Side-chain swaps in a minibinder for a UspA domain

The target is a UspA domain-containing protein from Actinomycetes.

Target sequence: MHVIVATDGSKQSLAAAKKLKSFADPTKITDISVIAVIRPLASVAFADELSGGSTYAAGPETSFRRAAEAASEVVAAVFDGWGPTVHKRIRSGSPANELIKAAKQLDAGLVVVASGGRGLSDAVLVGSTAQRVQHYAPCPVLVVRPKPRQRR

Starting binder sequence: MIELKKILKMAKEVLKGKKSHYIKDNDGEEYKAEAEVDGDNLVFKFELVEPDEDDPDNGIVIFKVHKSQAAEVLEMDKEEKKKLKKFIKENQ

Predicted structure:
């Protein structure tokens, strides 16, 4: 089975990857595609929480791509030596639509997403990307939701 | 196609209405399991019994499957399909 693990560069997306390992049997997974989606025309930056403090000095789109590459590497490393073949992919477009398209193209049996990445709303339990993926994905969806932050 | 064997087994137990709905993940961490119906989807929520506030894994794990796929994804037999239909009806 092919599994898609989405990352938006947030710590929540890394937590989602680790949670897949906590529940899954790796012998049932042939391939894992770690997919980062960048928005080519949006003012919304890609998160860089996983880049290890590196500062990208290039222009906005190049910085977002480098942050997405760093995040996909960190998330993919969660699966090192676990068994499945790991692929890293960067797509450009609307995050939910690109993930749904990838699920169809790869014939994915599961999509793993985090809820509450880079969102500013108290509705972080179900982010807009996670909500749309759950509604339109052609396969089951695993959503990892952090508990609401109490110190905010 | 069962890569989430513990989740699928627990999802079936929750659909039977078992009083104790607890599961351990591969790392031994314990979760309280619940199921609900959300529109056309079955939603299984697994909440850590003892969450660590500073752990990025702290929180809720949700497994969501469309009602039309649920019997196949959960590998249900005829009797289990009857219980699924009853659960959906009672939890709308």
């Amino acid at each position: 089975m092919h599994v898609i693990v989405a990352t938006d560069g947030s710590k929540q997306s890394l937590a989602a990857a680790k949670k897949l390992k906590s529940f899954a049997d790796p012998t049932k997974i042939t391939d894992i595609s770690v997919i980062a989606v960048i928005r080519p025309l949006a003012s919304v930056a890609f998160a860089d929480e996983l880049s290890g403090g590196s500062t990208y000095a290039a222009g906005p789109e190049t910085s977002f791509r480098r942050a997405a590459e760093a995040a996909s590497e960190v998330v993919a490393a969660v699966f090192d030596g676990w068994g499945p073949t790991v692929h890293k992919r960067i797509r450009s477009g609307s995050p939910a639509n690109e993930l749904i398209k990838a699920a169809k193209q790869l014939d994915a049996g599961l999509v793993v997403v985090a809820s509450g990445g880079r969102g500013l709303s108290d509705a972080v339990l179900v982010g807009s990307t996670a909500q749309r993926v759950q509604h339109y994905a052609p396969c089951p969806v695993l959503v990892v939701r952090p508990k609401p932050r109490q110190r905010r | 196609m069962i890569e989430l064997k513990k989740i699928l087994k627990m999802a079936k137990e929750v659909l039977k209405g078992k009083k104790s709905h607890y599961i351990k993940d591969n790392d031994g961490e314990e979760y309280k399991a619940e199921a609900e119906v959300d529109g056309d989807n079955l939603v299984f929520k697994f909440e850590l019994v003892e969450p660590d506030e500073d752990d990025p894994d702290n929180g809720i794990v949700i497994f969501k499957v469309h009602k039309s796929q649920a019997a196949e994804v959960l590998e249900m037999d005829k009797e289990e399909k009857k219980k699924l239909k009853k659960f959906i009806k009672e939890n709308q």

All structures and effects here are computed, and none has been measured in a laboratory.

What does Y31L/D57V do to the starting binder?

Prediction: The modelled interaction gets weaker, so the starting design remains the parent sequence. The binder's Tyr31, on strand 2, hydrogen-bonds to target Lys19 and rests against Phe23, while loop residue Asp57 only grazes target Ala15. Leucine lacks tyrosine's ring and hydroxyl, but the variant cannot be placed reliably on the target, leaving the cause uncertain.

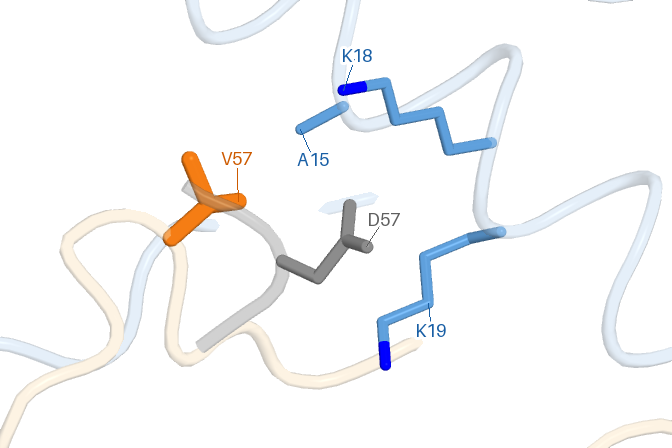
D57V near target Ala15, Lys18 and Lys19, with the old side chain gray, the new one orange and target residues blue. Only one of the repeated predictions is pictured each time, with dashes for its possible hydrogen bonds; some don't hold up in repeat predictions, and the text doesn't count them.

How does E3F, in the binder's N-terminal loop, fare?

Prediction: It is favored by the calculation and joins the parent sequence. Glu3 lay against target Met1 and Ile29, with a backbone hydrogen bond to Asp25. Phe3 only brushes target Phe23, Ala24 and Asp25, but binder Phe46, Phe63 and Val65 gain contacts with target Phe23, Leu110 and Pro140, respectively. Removing a charge beside this hydrophobic surface may help the binder settle.

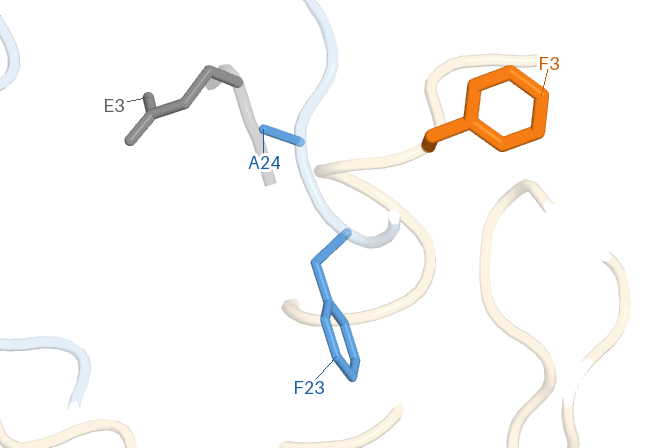
E3F beside target Phe23 and Ala24, with the old binder laid onto the new pose.

What happens with L48Q on strand 3?

Prediction: The modelled interaction is about the same, and the swap is not kept. Leu48 grazes target Lys147, and Gln48 grazes both Lys147 and Lys19. Binder Phe46 and Phe63 lose some packing, yet this peripheral position seems to tolerate a polar side chain.

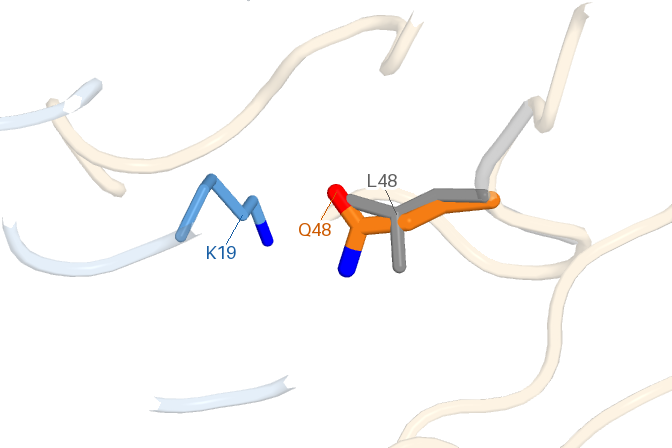
L48Q with target Lys19.

What is the effect of Y31F/K64E?

Prediction: The effect is strongly negative, and the parent sequence stands. Phe31 keeps the contact with target Phe23 but has no hydroxyl for Lys19. On strand 4, Glu64 preserves lysine's contact with target Gln134 and backbone bond to Val141, and adds a hydrogen bond to Gln134. The lost hydroxyl is a plausible cause, though the charge reversal could also contribute.

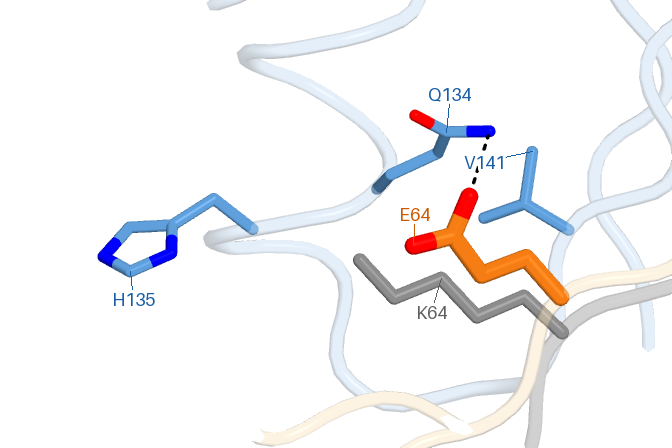
K64E with target Gln134, His135 and Val141.

Does N26Q, in the loop after strand 1, change anything?

Prediction: It is predicted to diminish binding and is dropped. Asn26 hydrogen-bonds to the backbone of target Lys21, Ser22 and Ala24, whereas Gln26 holds no lasting contact. Binder Asp25, Phe46 and Phe63 also lose packing. Asparagine seems to have the right reach to cap the end of this target helix, and an extra methylene probably misplaces the amide.

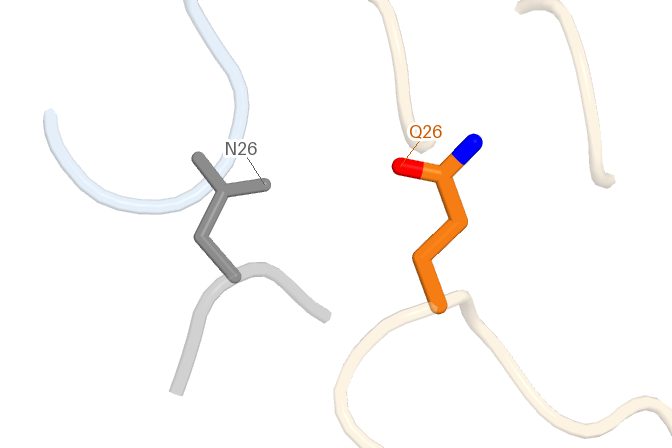
N26Q, with the old binder laid onto the new pose and no target residue close enough to draw.

How does the binder respond to I62M/V65Q on strand 4?

Prediction: The calculation disfavors the pair, and neither swap is retained. Met62 keeps isoleucine's backbone bond to target Val143 and contact with Arg145, and adds packing against Val143. Gln65 meets target Pro140 as valine did, but binder Gln69 loses its hydrogen bond to the Pro138 backbone. Giving up two β-branched residues, which suit strands, may be the cost.

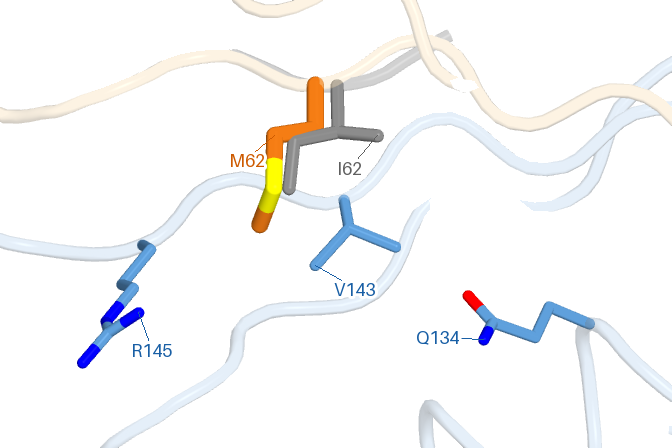
I62M with target Gln134, Val143 and Arg145.

What comes of F63A on the same strand?

Prediction: Binding is predicted to diminish, so Phe63 stays. Its ring covers target Leu110, Pro140 and Leu142, while alanine scarcely reaches Val141 and Leu142. The salt bridge from binder Glu47 to target Lys147 also disappears. A methyl group probably leaves this hydrophobic patch underfilled.

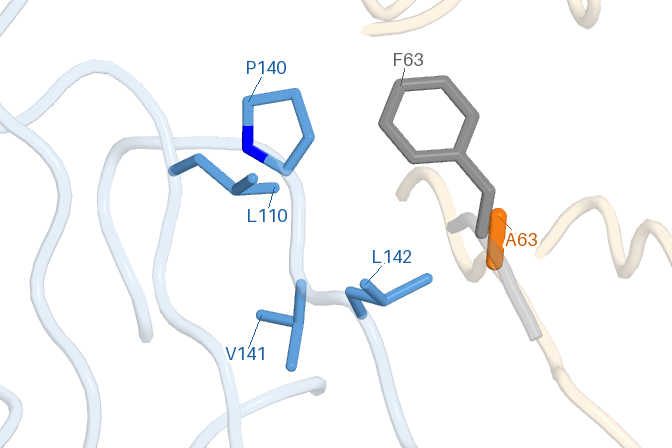
F63A among target Leu110, Pro140, Val141 and Leu142.

What about Y31F/F46Q, on strands 2 and 3?

Prediction: The modelled interaction gets much weaker, and the variant is set aside. Tyr31 and Phe46 both leaned on target Phe23. Now Phe31 has no persistent contact, even with target Lys19, and Gln46 only skims Phe23. Binder Glu47 again loses its salt bridge. The aromatic cluster appears to come apart, although neither swap is tested alone.

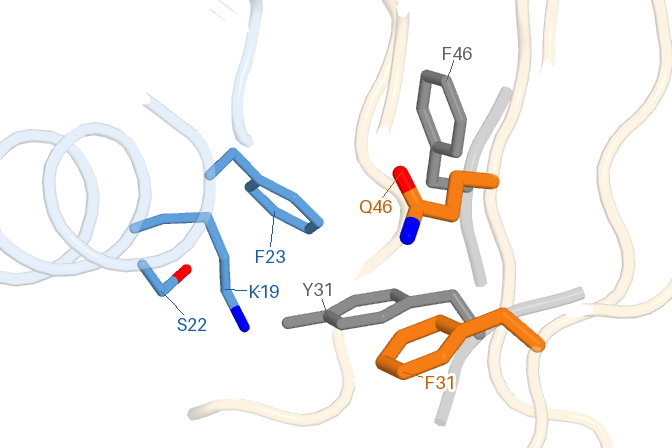
Y31F/F46Q with target Lys19, Ser22 and Phe23.

Where does D57E/K64V lead?

Prediction: The pair is predicted to boost binding, and this variant becomes the parent sequence. In the parent, Asp57 hydrogen-bonded to target Gln12. The longer Glu57 instead lies against Ala15 and forms a salt bridge with Lys18. Val64 keeps the contact with target Gln134 and the backbone bond to Val141. Elsewhere, binder Met1 and Leu4 gain hydrophobic contacts while Phe46 and Phe63 lose some. The salt bridge, valine's preference for strands, or both could explain the gain.

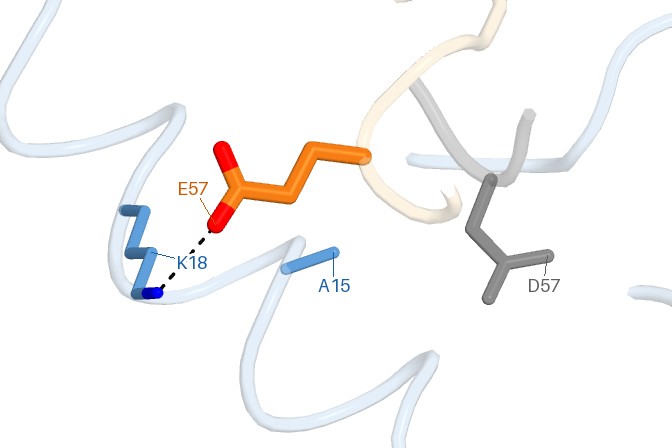
D57E with target Ala15 and Lys18, the old binder laid onto the new pose.

Does the loop swap E53D matter?

Prediction: The effect is roughly neutral, and Glu53 is retained. It has no stable partner on the target, and Asp53 only brushes Arg149. Binder Glu47, Glu57 and Ile60 lose some packing, but shortening an acid at the rim seems to matter little.

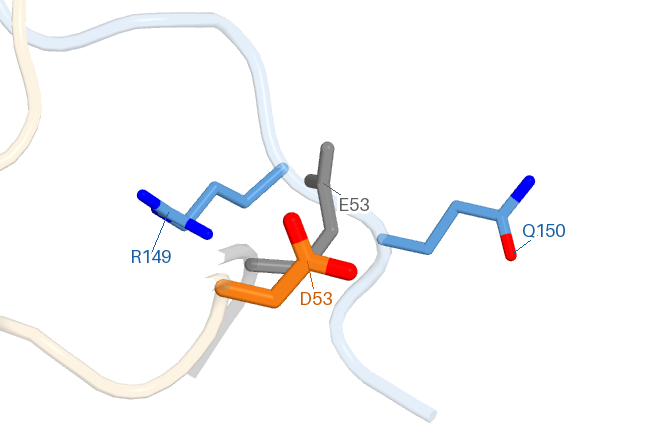
E53D near target Arg149 and Gln150.

What follows from E57K/Q69V?

Prediction: Computed binding is essentially unchanged, as is the parent sequence. Lys57 gives up the salt bridge to target Lys18 and touches Lys11 instead. On helix 2, Val69 loses glutamine's hydrogen bond to the target Pro138 backbone and finds no replacement. Unless the swaps offset each other, neither polar link seems essential, which hints that Val64 contributed to the earlier gain.

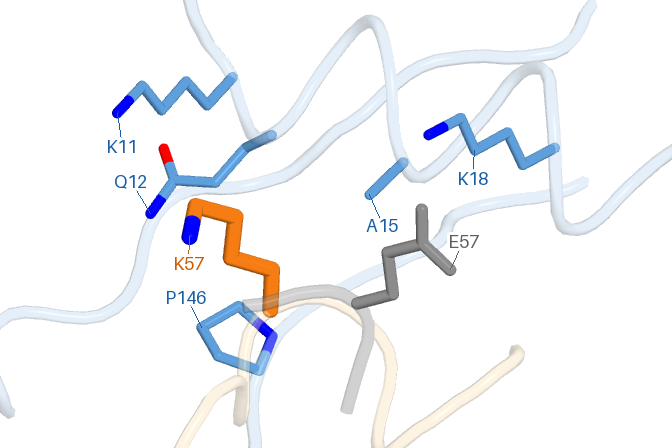
E57K with target Lys11, Gln12, Ala15, Lys18 and Pro146.

How does L4I/E47R turn out?

Prediction: The effect is positive, and both swaps enter the parent sequence. Leu4 touched target Phe23, Ala24 and Leu110. In a shifted pose, Ile4 lies along Phe23, Ala24 and Asp25 and makes a backbone hydrogen bond to Phe23. Binder Ile2 leaves target Lys28 for Met1 and Ala24, gaining a backbone bond to Asp25, while binder Met1 and Phe3 each lose a contact. On strand 3, Arg47 forfeits the salt bridge to target Lys147 and makes no steady contact. The reseated N-terminus may explain the gain, but either swap could drive it.

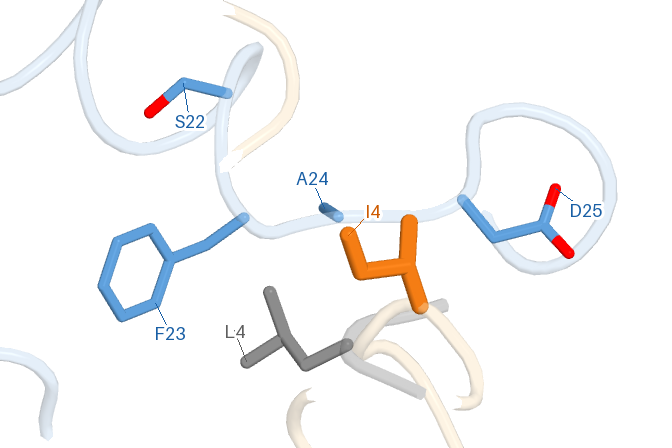
L4I with target Ser22, Phe23, Ala24 and Asp25, the old binder laid onto the new pose.

What does D52L do in the loop after strand 3?

Prediction: It is disfavored by the calculation and left behind. Asp52 only grazed target Pro148, whereas Leu52 settles against Lys147. Binder Phe3 and Asn26 gain contacts, but Ile2 loses its hold on target Met1, Ala24 and Asp25. An acid may suit this basic stretch of the target better, though the local contacts do not explain the distant changes.

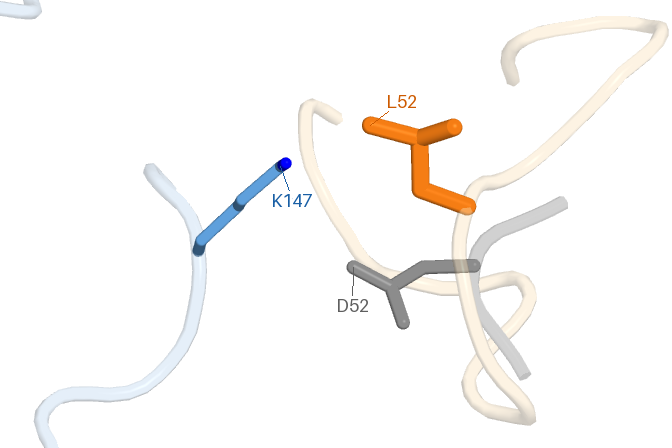
D52L beside target Lys147, with the old binder laid onto the new pose.

How is the interface affected by I4L/I7K?

Prediction: The modelled interaction weakens, and both isoleucines stay. Leu4 still meets target Ala24 and Asp25 but loses its packing and backbone bond with Phe23. On helix 1, Lys7 touches Phe23 as isoleucine did, but brings a charge to a hydrophobic cluster. Either change could be responsible.

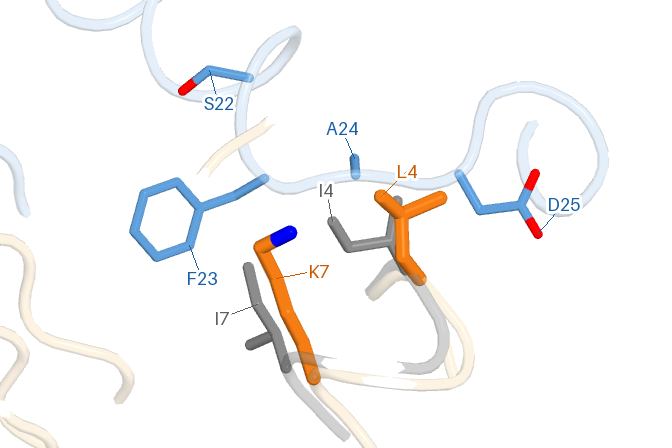
I4L/I7K with target Ser22, Phe23, Ala24 and Asp25.

What results from L48V/F63L?

Prediction: The effect is negative, so the parent sequence is kept. Val48 touches target Lys147 just as leucine does. Leu63 holds on to target Leu142 but no longer reaches Leu110 or Pro140, and binder Ile2 again loses its hold. Alongside F63A, this suggests that position 63 needs a large side chain, though L48V may contribute.

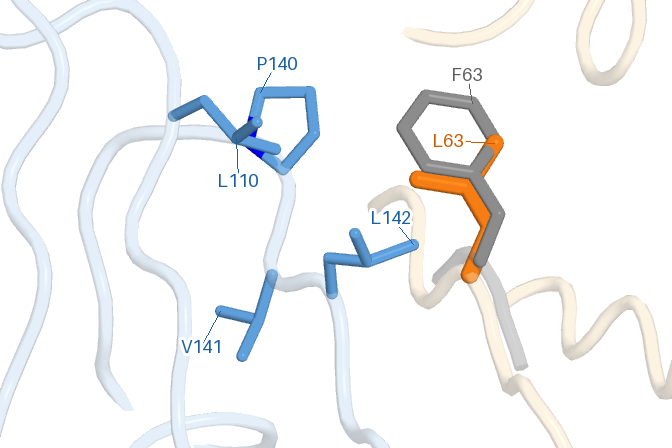
F63L among target Leu110, Pro140, Val141 and Leu142.

Which design comes out best overall?

Prediction: The binder carrying E3F/L4I/E47R/D57E/K64V is very much favored over the start, and its interface is modelled with confidence.

Final binder sequence: MIFIKKILKMAKEVLKGKKSHYIKDNDGEEYKAEAEVDGDNLVFKFRLVEPDEDDPENGIVIFVVHKSQAAEVLEMDKEEKKKLKKFIKENQ

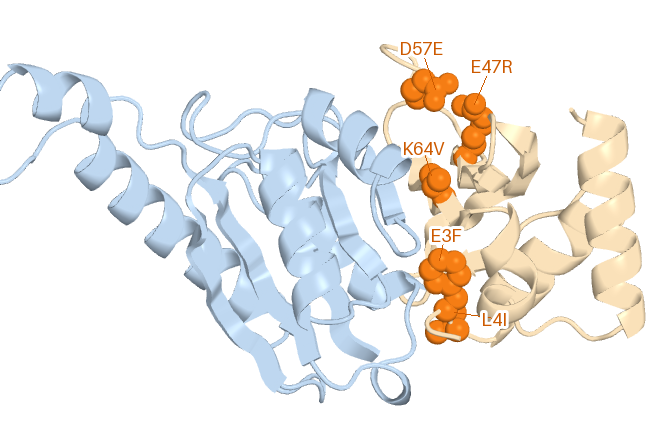
The final complex, with the target pale blue, the binder pale orange and side chains that differ from the start as orange spheres.

What does this target want from a binder?

The predictions favor an edge strand, binder residues 59 to 64, that pairs through its backbone with target Val141, Val143 and Arg145. The best design has β-branched side chains along it and a large aromatic at position 63, covering target Leu110, Pro140 and Leu142. They also favor enclosing target Phe23 with hydrophobic residues, here binder Phe3, Ile4, Ile7, Tyr31, Phe46 and Val61. Polar contacts need a precise fit: the short amide of binder Asn26 at target Ser22 and, probably, the Tyr31 hydroxyl at target Lys19.

The calculations argue against shrinking Phe63, lengthening Asn26 or putting leucine in place of Asp52. Paired swaps also caution against replacing Tyr31 or bringing polar side chains to positions 7, 46 and 65. Binder positions 48, 53, 57 and 69 look more tolerant, and the salt bridges to target Lys18 and Lys147 appear dispensable.